The surface this binder covers is a patch of aromatic and aliphatic side chains, contributed by short helices and the loops between them, with an arginine at one side. It belongs to a DUF6922 domain-containing protein from Flavobacteriaceae, and the binder is a nanobody of 113 residues. Every structure and binding outcome we will discuss is computed, and none has been measured.

Here is the target: MKIVSLDLQSIPTVIFWDMDIKKISLNRDYKIIISRILMFTNKAYFDNNIKVLEKKFSVKKIISAVVESTDRISDEICSLLSQKYDITFNSKYSS

And here is the starting nanobody: DVQLVESGGGLVQPGGSLRLSCAASESISSDEVMAWYRQGPGEQRELVAVIAGETRKGYADSVKGRFTISRDNAKNMVYLLMSNLRPEDTAVYYCNRGPYDPWGQGTQVTVSS

Predicted structure:
């Protein structure tokens, strides 16, 4: 899934199955927003999606969201994040 | 690894209904997120519907109110009930846990008058 912006009208609402979309706040909910976007990111869209995230969130916020994530972020995306931020991220759901 | 087999596609007139099925080779945890994707001719695969647990569901805006995702954990099945179908719903439909698992063959849905 490719994202254009963090305007919630622009992000497909399908990935927020456990939230009321009308009550989502970028400041309050940044961890789940970042985690869900990365959960549905593949290699082809990684550079695009991470650039969009970095426009709204500090690198520190992105790192904390990935570390605390309970969502299924792929091994491939975890590896790309580790390379980009020079930090080891391990997939919590690798087979 | 879990293997997922899609079925139930076919040719249907606009306004018609179909139920797609996704059979898992082994039990899927009720906590695991399952999803339906579709890929139209010359298009990229897009996320259509998501089910987390038994009752938490998400839908792409293009299908809200027309499609219903569900699961039957006793049968290791995930379903997509499609109603009021339109020609733009024509695609190969796939189920998957996420974009990193191997894709099955999918099931073709064709909506044509």
């Amino acid at each position: 899934m490719k994202i254009v912006s963090l305007d919630l009208q622009s992000i497909p609402t399908v990935i927020f199955w456990d939230m009321d979309i009308k009550k989502i706040s970028l400041n309050r909910d940044y961890k789940i927003i970042i985690s869900r976007i990365l959960m549905f990111t593949n290699k082809a869209y990684f550079d695009n999606n991470i650039k969009v995230l970095e426009k709204k969130f500090s690198v520190k916020k992105i790192i904390s969201a990935v570390v605390e994530s309970t969502d299924r972020i792929s091994d491939e995306i975890c590896s790309l994040l580790s390379q980009k931020y020079d930090i080891t991220f391990n997939s919590k759901y690798s087979s | 690894d879990v293997q997922l087999v899609e079925s139930g596609g076919g040719l249907v007139q606009p306004g018609g209904s179909l139920r797609l099925s996704c059979a898992a080779s082994e039990s899927i945890s009720s906590d695991e997120v399952m999803a339906w994707y579709r890929q139209g001719p010359g298009e990229q695969r897009e996320l259509v519907a998501v089910i987390a647990g038994e009752t938490r569901k998400g839908y792409a805006d293009s299908v809200k109110g027309r499609f219903t995702i569900s699961r039957d954990n006793a049968k290791n099945m995930v379903y997509l009930l499609m109603s009021n179908l339109r020609p733009e719903d024509t695609a190969v439909y796939y189920c998957n846990r996420g974009p990193y698992d191997p894709w099955g063959q999918g099931t073709q849905v064709t909506v044509s008058s």

We number sequentially along each chain, without an antibody numbering scheme. At the start, the binder's Val33, Leu47, Val50, Ala52, Arg56 and Pro99 cover the target's Val14, Trp17, Met39 and Phe40. The target's Arg72 forms a salt bridge with binder Glu32 and a hydrogen bond with Tyr100, and lies near the like-charged Arg97. Binder Asp61 hydrogen-bonds to target Thr13. Each step makes substitutions in the best design so far, which we call the parent.

We begin with V50Y/Y59L in CDR2, which is expected to lower affinity sharply. In the parent, Val50 rests against the target's Val14, Trp17 and Phe40, while Tyr59 only grazes Thr13 and Val14. The variant has no reliable pose. A tyrosine may be too large for the space at 50, though we cannot separate the two substitutions.

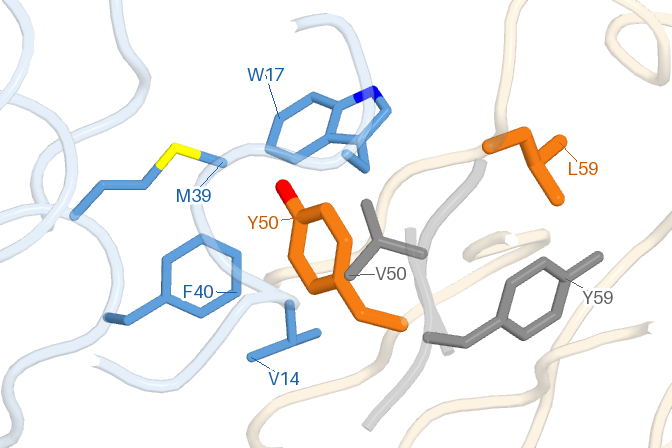
V50Y/Y59L beside target Val14, Trp17, Met39 and Phe40, with old side chains gray, new ones orange and target residues blue. Each close-up shows one of several predicted models, with close polar atoms joined by dashes; the text goes by what most predictions agree on, which may be fewer bonds.

After P99W in CDR3, predicted affinity stands below the parent's. Proline lies against the target's Phe40, and tryptophan keeps that contact while reaching Asn42. The added surface brings no benefit, perhaps because a bulky ring suits this partly polar edge poorly.

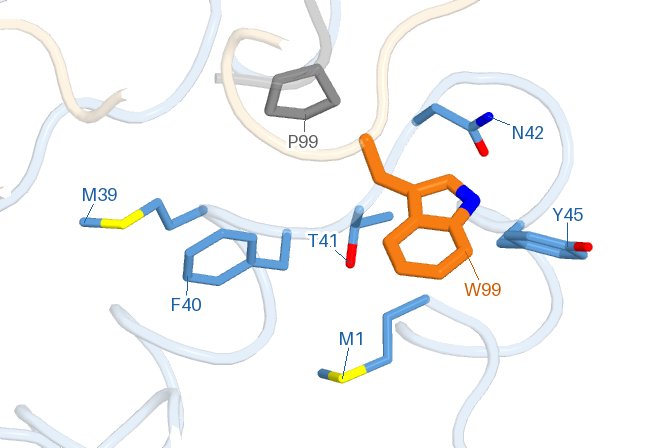
P99W with target Met39, Phe40, Thr41 and Asn42.

R56G/K57V in CDR2 renders the binder neither more nor less potent in the model. Position 56 gives up most of its contact with the target's Trp17, and 57 remains at the fringe of that ring. Framework Gln44 picks up target Tyr45. Neither long, positive side chain looks essential, but a tie leaves the parent in place.

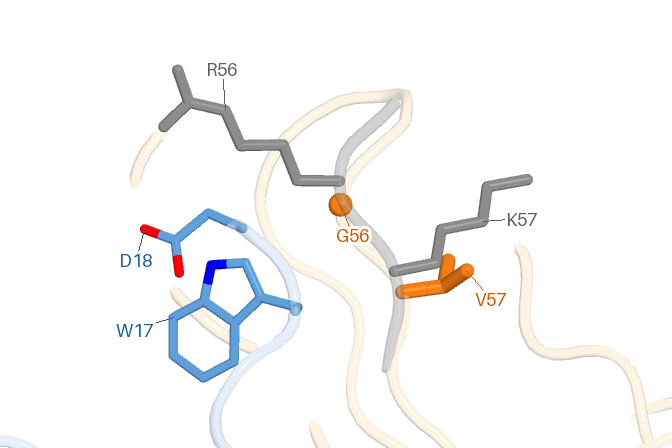
R56G/K57V near target Trp17 and Asp18.

Relative to the parent, I28L/R56N is predicted to favor complex formation. Position 28, in CDR1, makes no lasting target contact with either side chain. Asparagine at 56 lies against the target's Trp17 as arginine did, and binder Pro99 gains Asn42. A compact, neutral amide may cover the ring more economically, but either substitution could be responsible. Both go into the new parent.

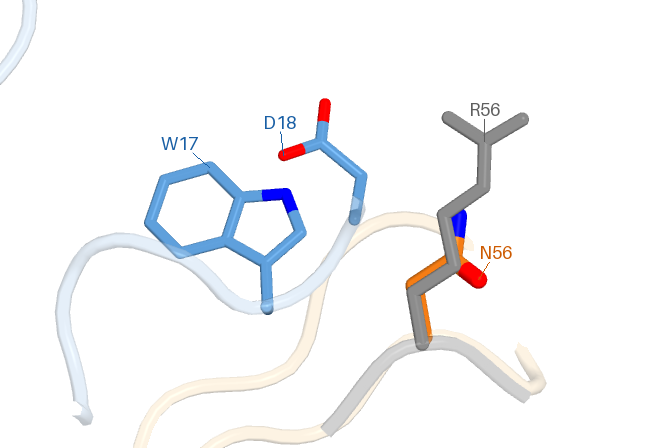
R56N near target Trp17 and Asp18.

R97Y in CDR3 is expected to leave affinity about intact. It removes a positive charge from beside the target's Arg72, but the tyrosine only brushes Phe40, and the binder's Leu47 and Asp61 lose their contacts with target Met1 and Thr13. Any electrostatic relief may be offset by those losses. We keep Arg97.

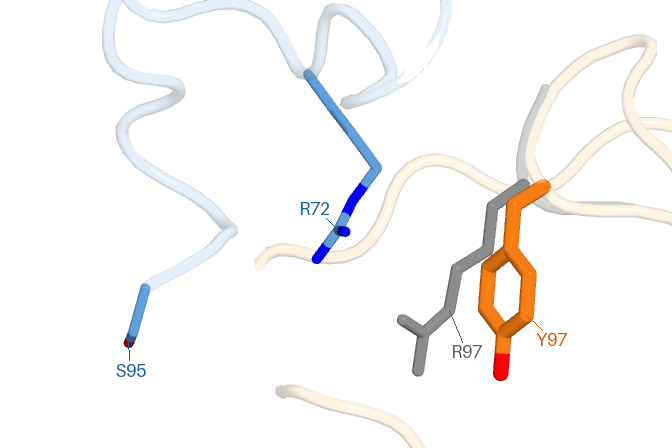
R97Y with target Arg72 and Ser95.

With V33A in CDR1, computed affinity falls below the parent's. Valine touches both Trp17 and Met39 of the target, whereas alanine reaches only Trp17. Binder Pro99 also slips from Thr41 and Asn42, and Asp61 loses its hydrogen bond. The smaller side chain probably leaves a hydrophobic space underfilled.

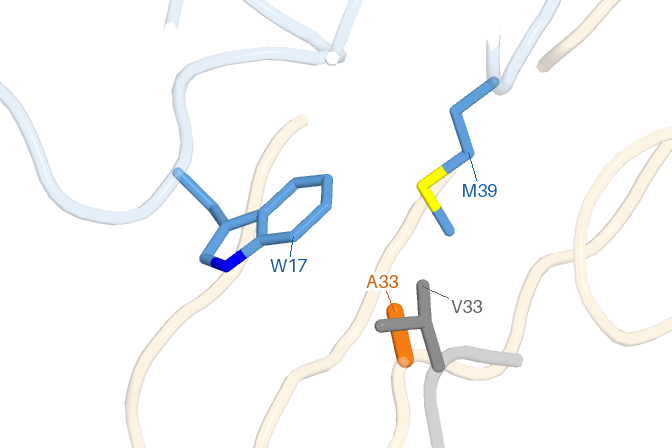
V33A with target Trp17 and Met39.

K57G is predicted to make the binder less potent. Lysine and glycine alike hardly meet the target's Trp17, although binder Pro99 trades Thr41 and Asn42 for Met39. The local contacts don't explain the result. Since valine was tolerated here alongside R56G, glycine may simply loosen CDR2.

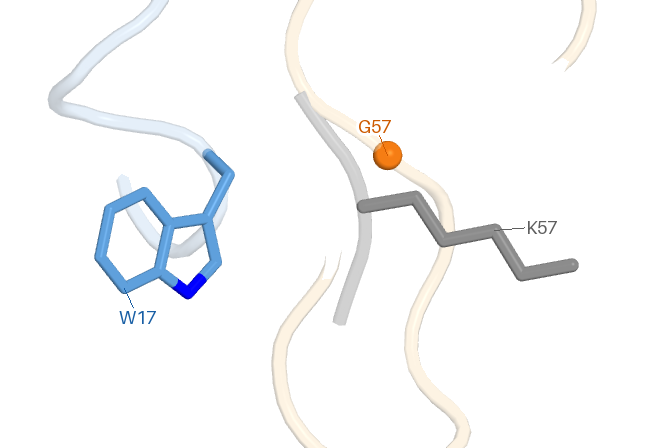
K57G near target Trp17.

P99E seems, in the model, to favor the complex relative to the parent. Glutamate keeps proline's contacts with the target's Phe40 and Thr41, lets go of Asn42, and forms no salt bridge. Next door, binder Tyr100 now lies against target Tyr93 and hydrogen-bonds to its backbone, while Asp61 loses its bond to Thr13. Replacing proline with a flexible, polar residue may let CDR3 settle differently. We carry Glu99 forward.

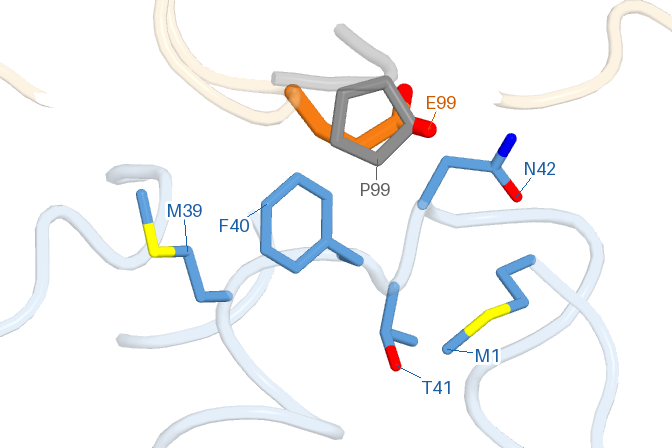
P99E with target Met39, Phe40, Thr41 and Asn42.

V33L/K57T is expected to reduce affinity greatly. Leucine adds the target's Phe40 to the Trp17 and Met39 that valine touched, and threonine stays peripheral. CDR3 rearranges: Glu99 gains hydrogen bonds to target Met1 and Asn42, and Tyr100 gains one to Arg72, but Tyr100 leaves Tyr93 and Arg97 no longer rests on Arg72. Leucine may be wedging the interface out of position, though threonine could contribute.

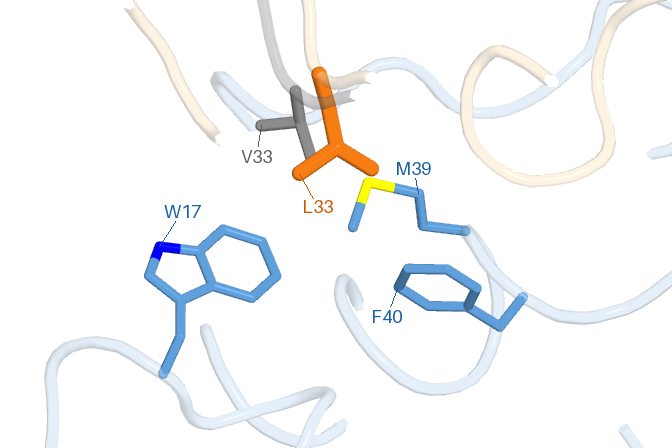
V33L with target Trp17, Met39 and Phe40.

Predicted affinity after G58L, in CDR2, stands far below the parent's. Glycine sits just within reach of the target's Val14 and Trp17, and with leucine the model cannot place the binder convincingly. Those neighbors are hydrophobic, but there is probably too little room for a large, branched side chain.

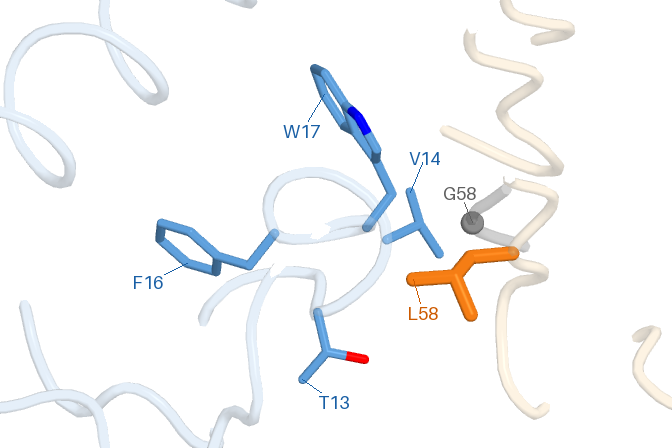
G58L with target Thr13, Val14, Phe16 and Trp17.

R97D renders the binder much less potent, as modelled. You might expect an acid to pair with the target's Arg72, yet no dependable pose emerges. The parent's Arg97 lies against Arg72 despite their shared charge, as stacked arginines can. Aspartate may be too short to replace that contact, and it adds negative charge to a binder already carrying Glu32 and Glu99.

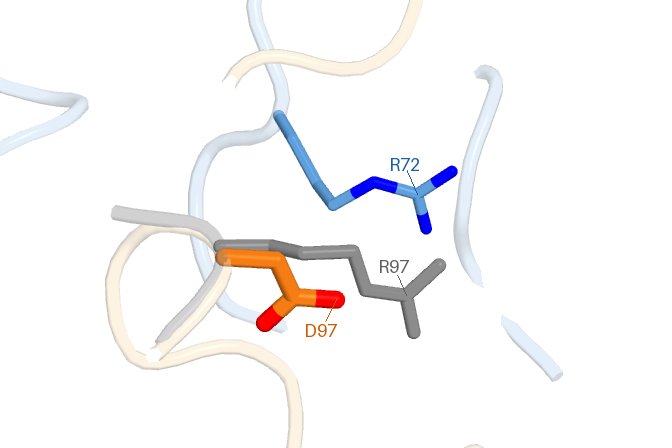
R97D, overlaid on the parent's pose, near target Arg72.

Relative to the parent, V33F is predicted to strongly disfavor complex formation. Like leucine, phenylalanine touches the target's Trp17, Met39 and Phe40. Binder Tyr37 and Glu99 gain contacts, but Val50 comes off Phe40 and Asn56 comes off Trp17. The ring appears to displace its neighbors. With smaller and larger residues both faring worse, valine looks well matched to this space.

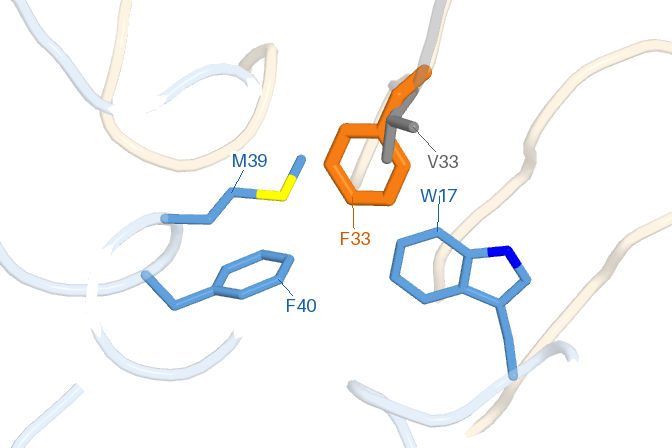
V33F with target Trp17, Met39 and Phe40.

E32S/R97Y is expected to weaken binding considerably. Serine, in CDR1, gives up glutamate's salt bridge to the target's Arg72, although Tyr97 does lie against that arginine. Binder Tyr100 leaves Tyr93, and Asp101 comes near the like-charged target Glu76. R97Y alone was neutral in an earlier parent, so the lost salt bridge is the likelier cause, though it is not isolated here.

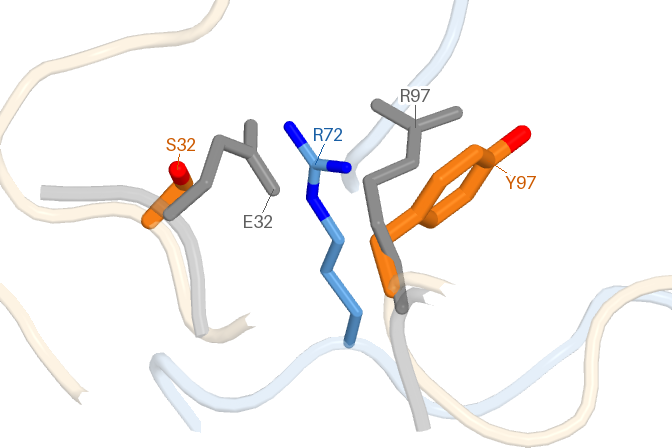
E32S/R97Y near target Arg72.

After R97S/E99V, computed affinity is far beneath the parent's. These substitutions replace the side chains that meet the target's Arg72, Phe40 and Thr41, and the resulting pose is too uncertain to read. The shorter residues may leave CDR3 poorly supported, but we cannot assign the loss to either.

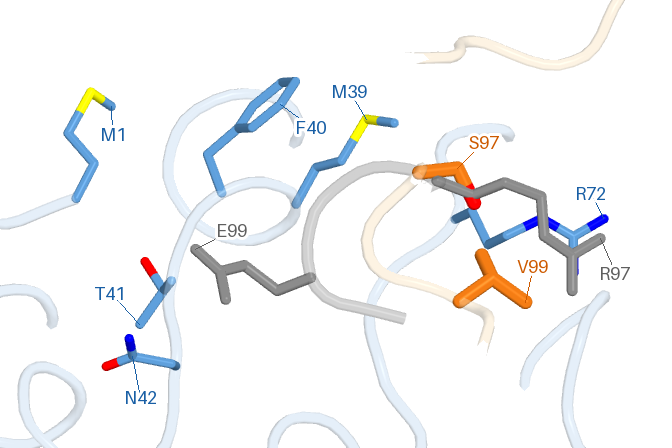
R97S/E99V, overlaid on the parent's pose, with target Phe40, Thr41, Asn42 and Arg72.

G58V/Y100R makes for a much less potent binder in the prediction. Again there is no trustworthy pose, and both substitutions are suspect. Valine puts a branched group into the narrow space by the target's Val14 and Trp17. Arginine removes the ring that met target Arg72, Ser74 and Tyr93, and brings another positive charge toward Arg72.

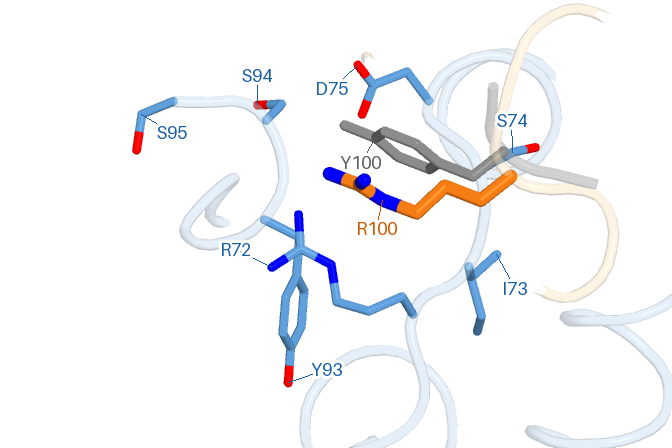
Y100R with target Arg72, Ser74, Asp75 and Tyr93.

Compared with the parent, G58S is predicted to favor the complex. Where glycine only skimmed the target's Val14 and Trp17, serine nestles against both and hydrogen-bonds to the Val14 backbone. Binder Val50 loses its contact with Val14. Serine seems small enough to fit where leucine did not, while offering a hydroxyl to the backbone. This becomes the parent.

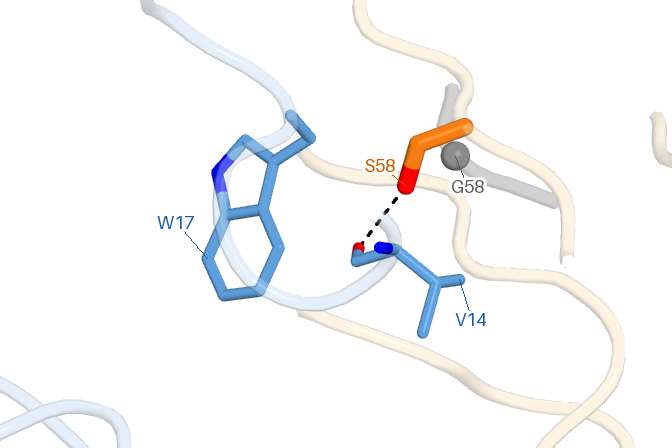
G58S with target Val14 and Trp17.

S58K is expected to lower affinity steeply. Lysine still touches the target's Val14 and Trp17, but the backbone hydrogen bond disappears. Binder Val50 regains Val14 and Tyr37 meets Phe40, evidently without compensating. A long, charged side chain is probably hard to accommodate against this tight, nonpolar surface.

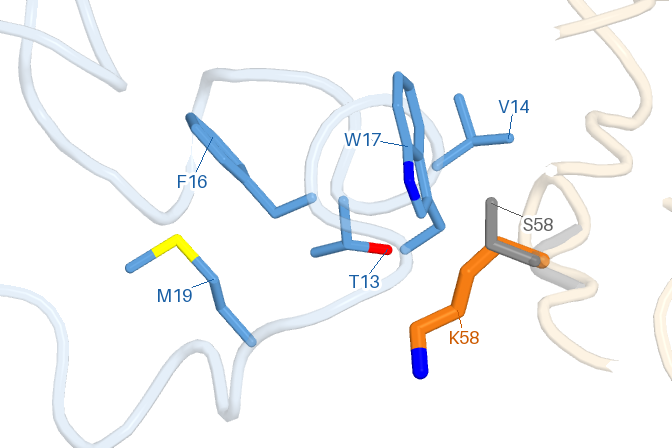
S58K with target Thr13, Val14, Trp17 and Met19.

With S58D, predicted affinity stands below the parent's, though by less than with lysine. The contacts change in the same way, including loss of the bond to the target's Val14 backbone. Aspartate is closer to serine in size, but it cannot ordinarily donate a hydrogen bond, and its charge is probably costly to bury. Ser58 stays.

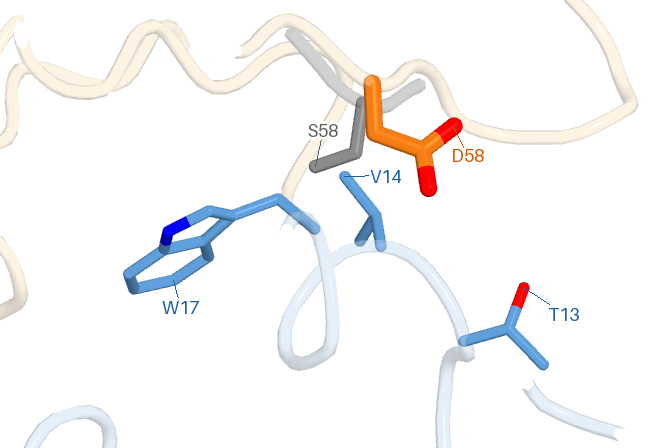
S58D with target Thr13, Val14 and Trp17.

The best design overall therefore carries I28L/R56N/G58S/P99E. It is predicted to bind far better than the start, and its interface is modelled with confidence.

Here is its sequence: DVQLVESGGGLVQPGGSLRLSCAASESLSSDEVMAWYRQGPGEQRELVAVIAGETNKSYADSVKGRFTISRDNAKNMVYLLMSNLRPEDTAVYYCNRGEYDPWGQGTQVTVSS

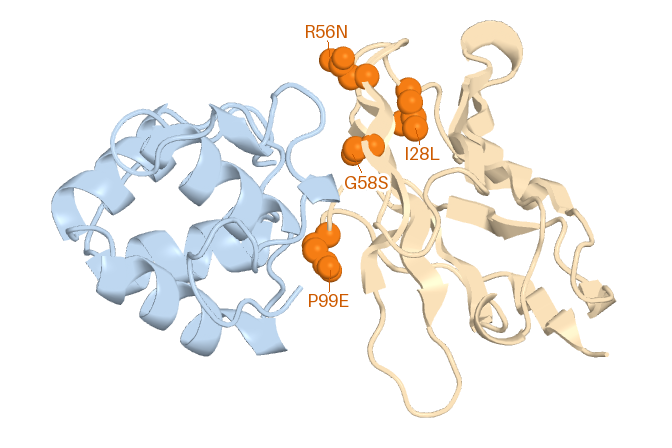
The final complex, with the target pale blue, the binder pale orange and the side chains that differ from the start as orange spheres.

So what does this target want? The predictions favor close-fitting, modestly sized side chains over its Val14, Trp17, Met39 and Phe40. On the binder, that means valine at 33 and a small hydrogen-bond donor, serine, at 58, supported by Leu47, Val50, Ala52 and Asn56. Around the target's Arg72, they favor keeping Glu32 for the salt bridge, a large residue such as arginine at 97, and Tyr100 reaching across to Tyr93, although the evidence for 32 and 100 comes from paired substitutions. At 99, glutamate is preferred to proline or tryptophan.

They argue against shrinking or enlarging 33, bulk or charge at 58, glycine at 57, aspartate at 97, and possibly an aromatic ring at 50. Several variants gain contacts and still lose predicted affinity, so judge each new contact by what it displaces.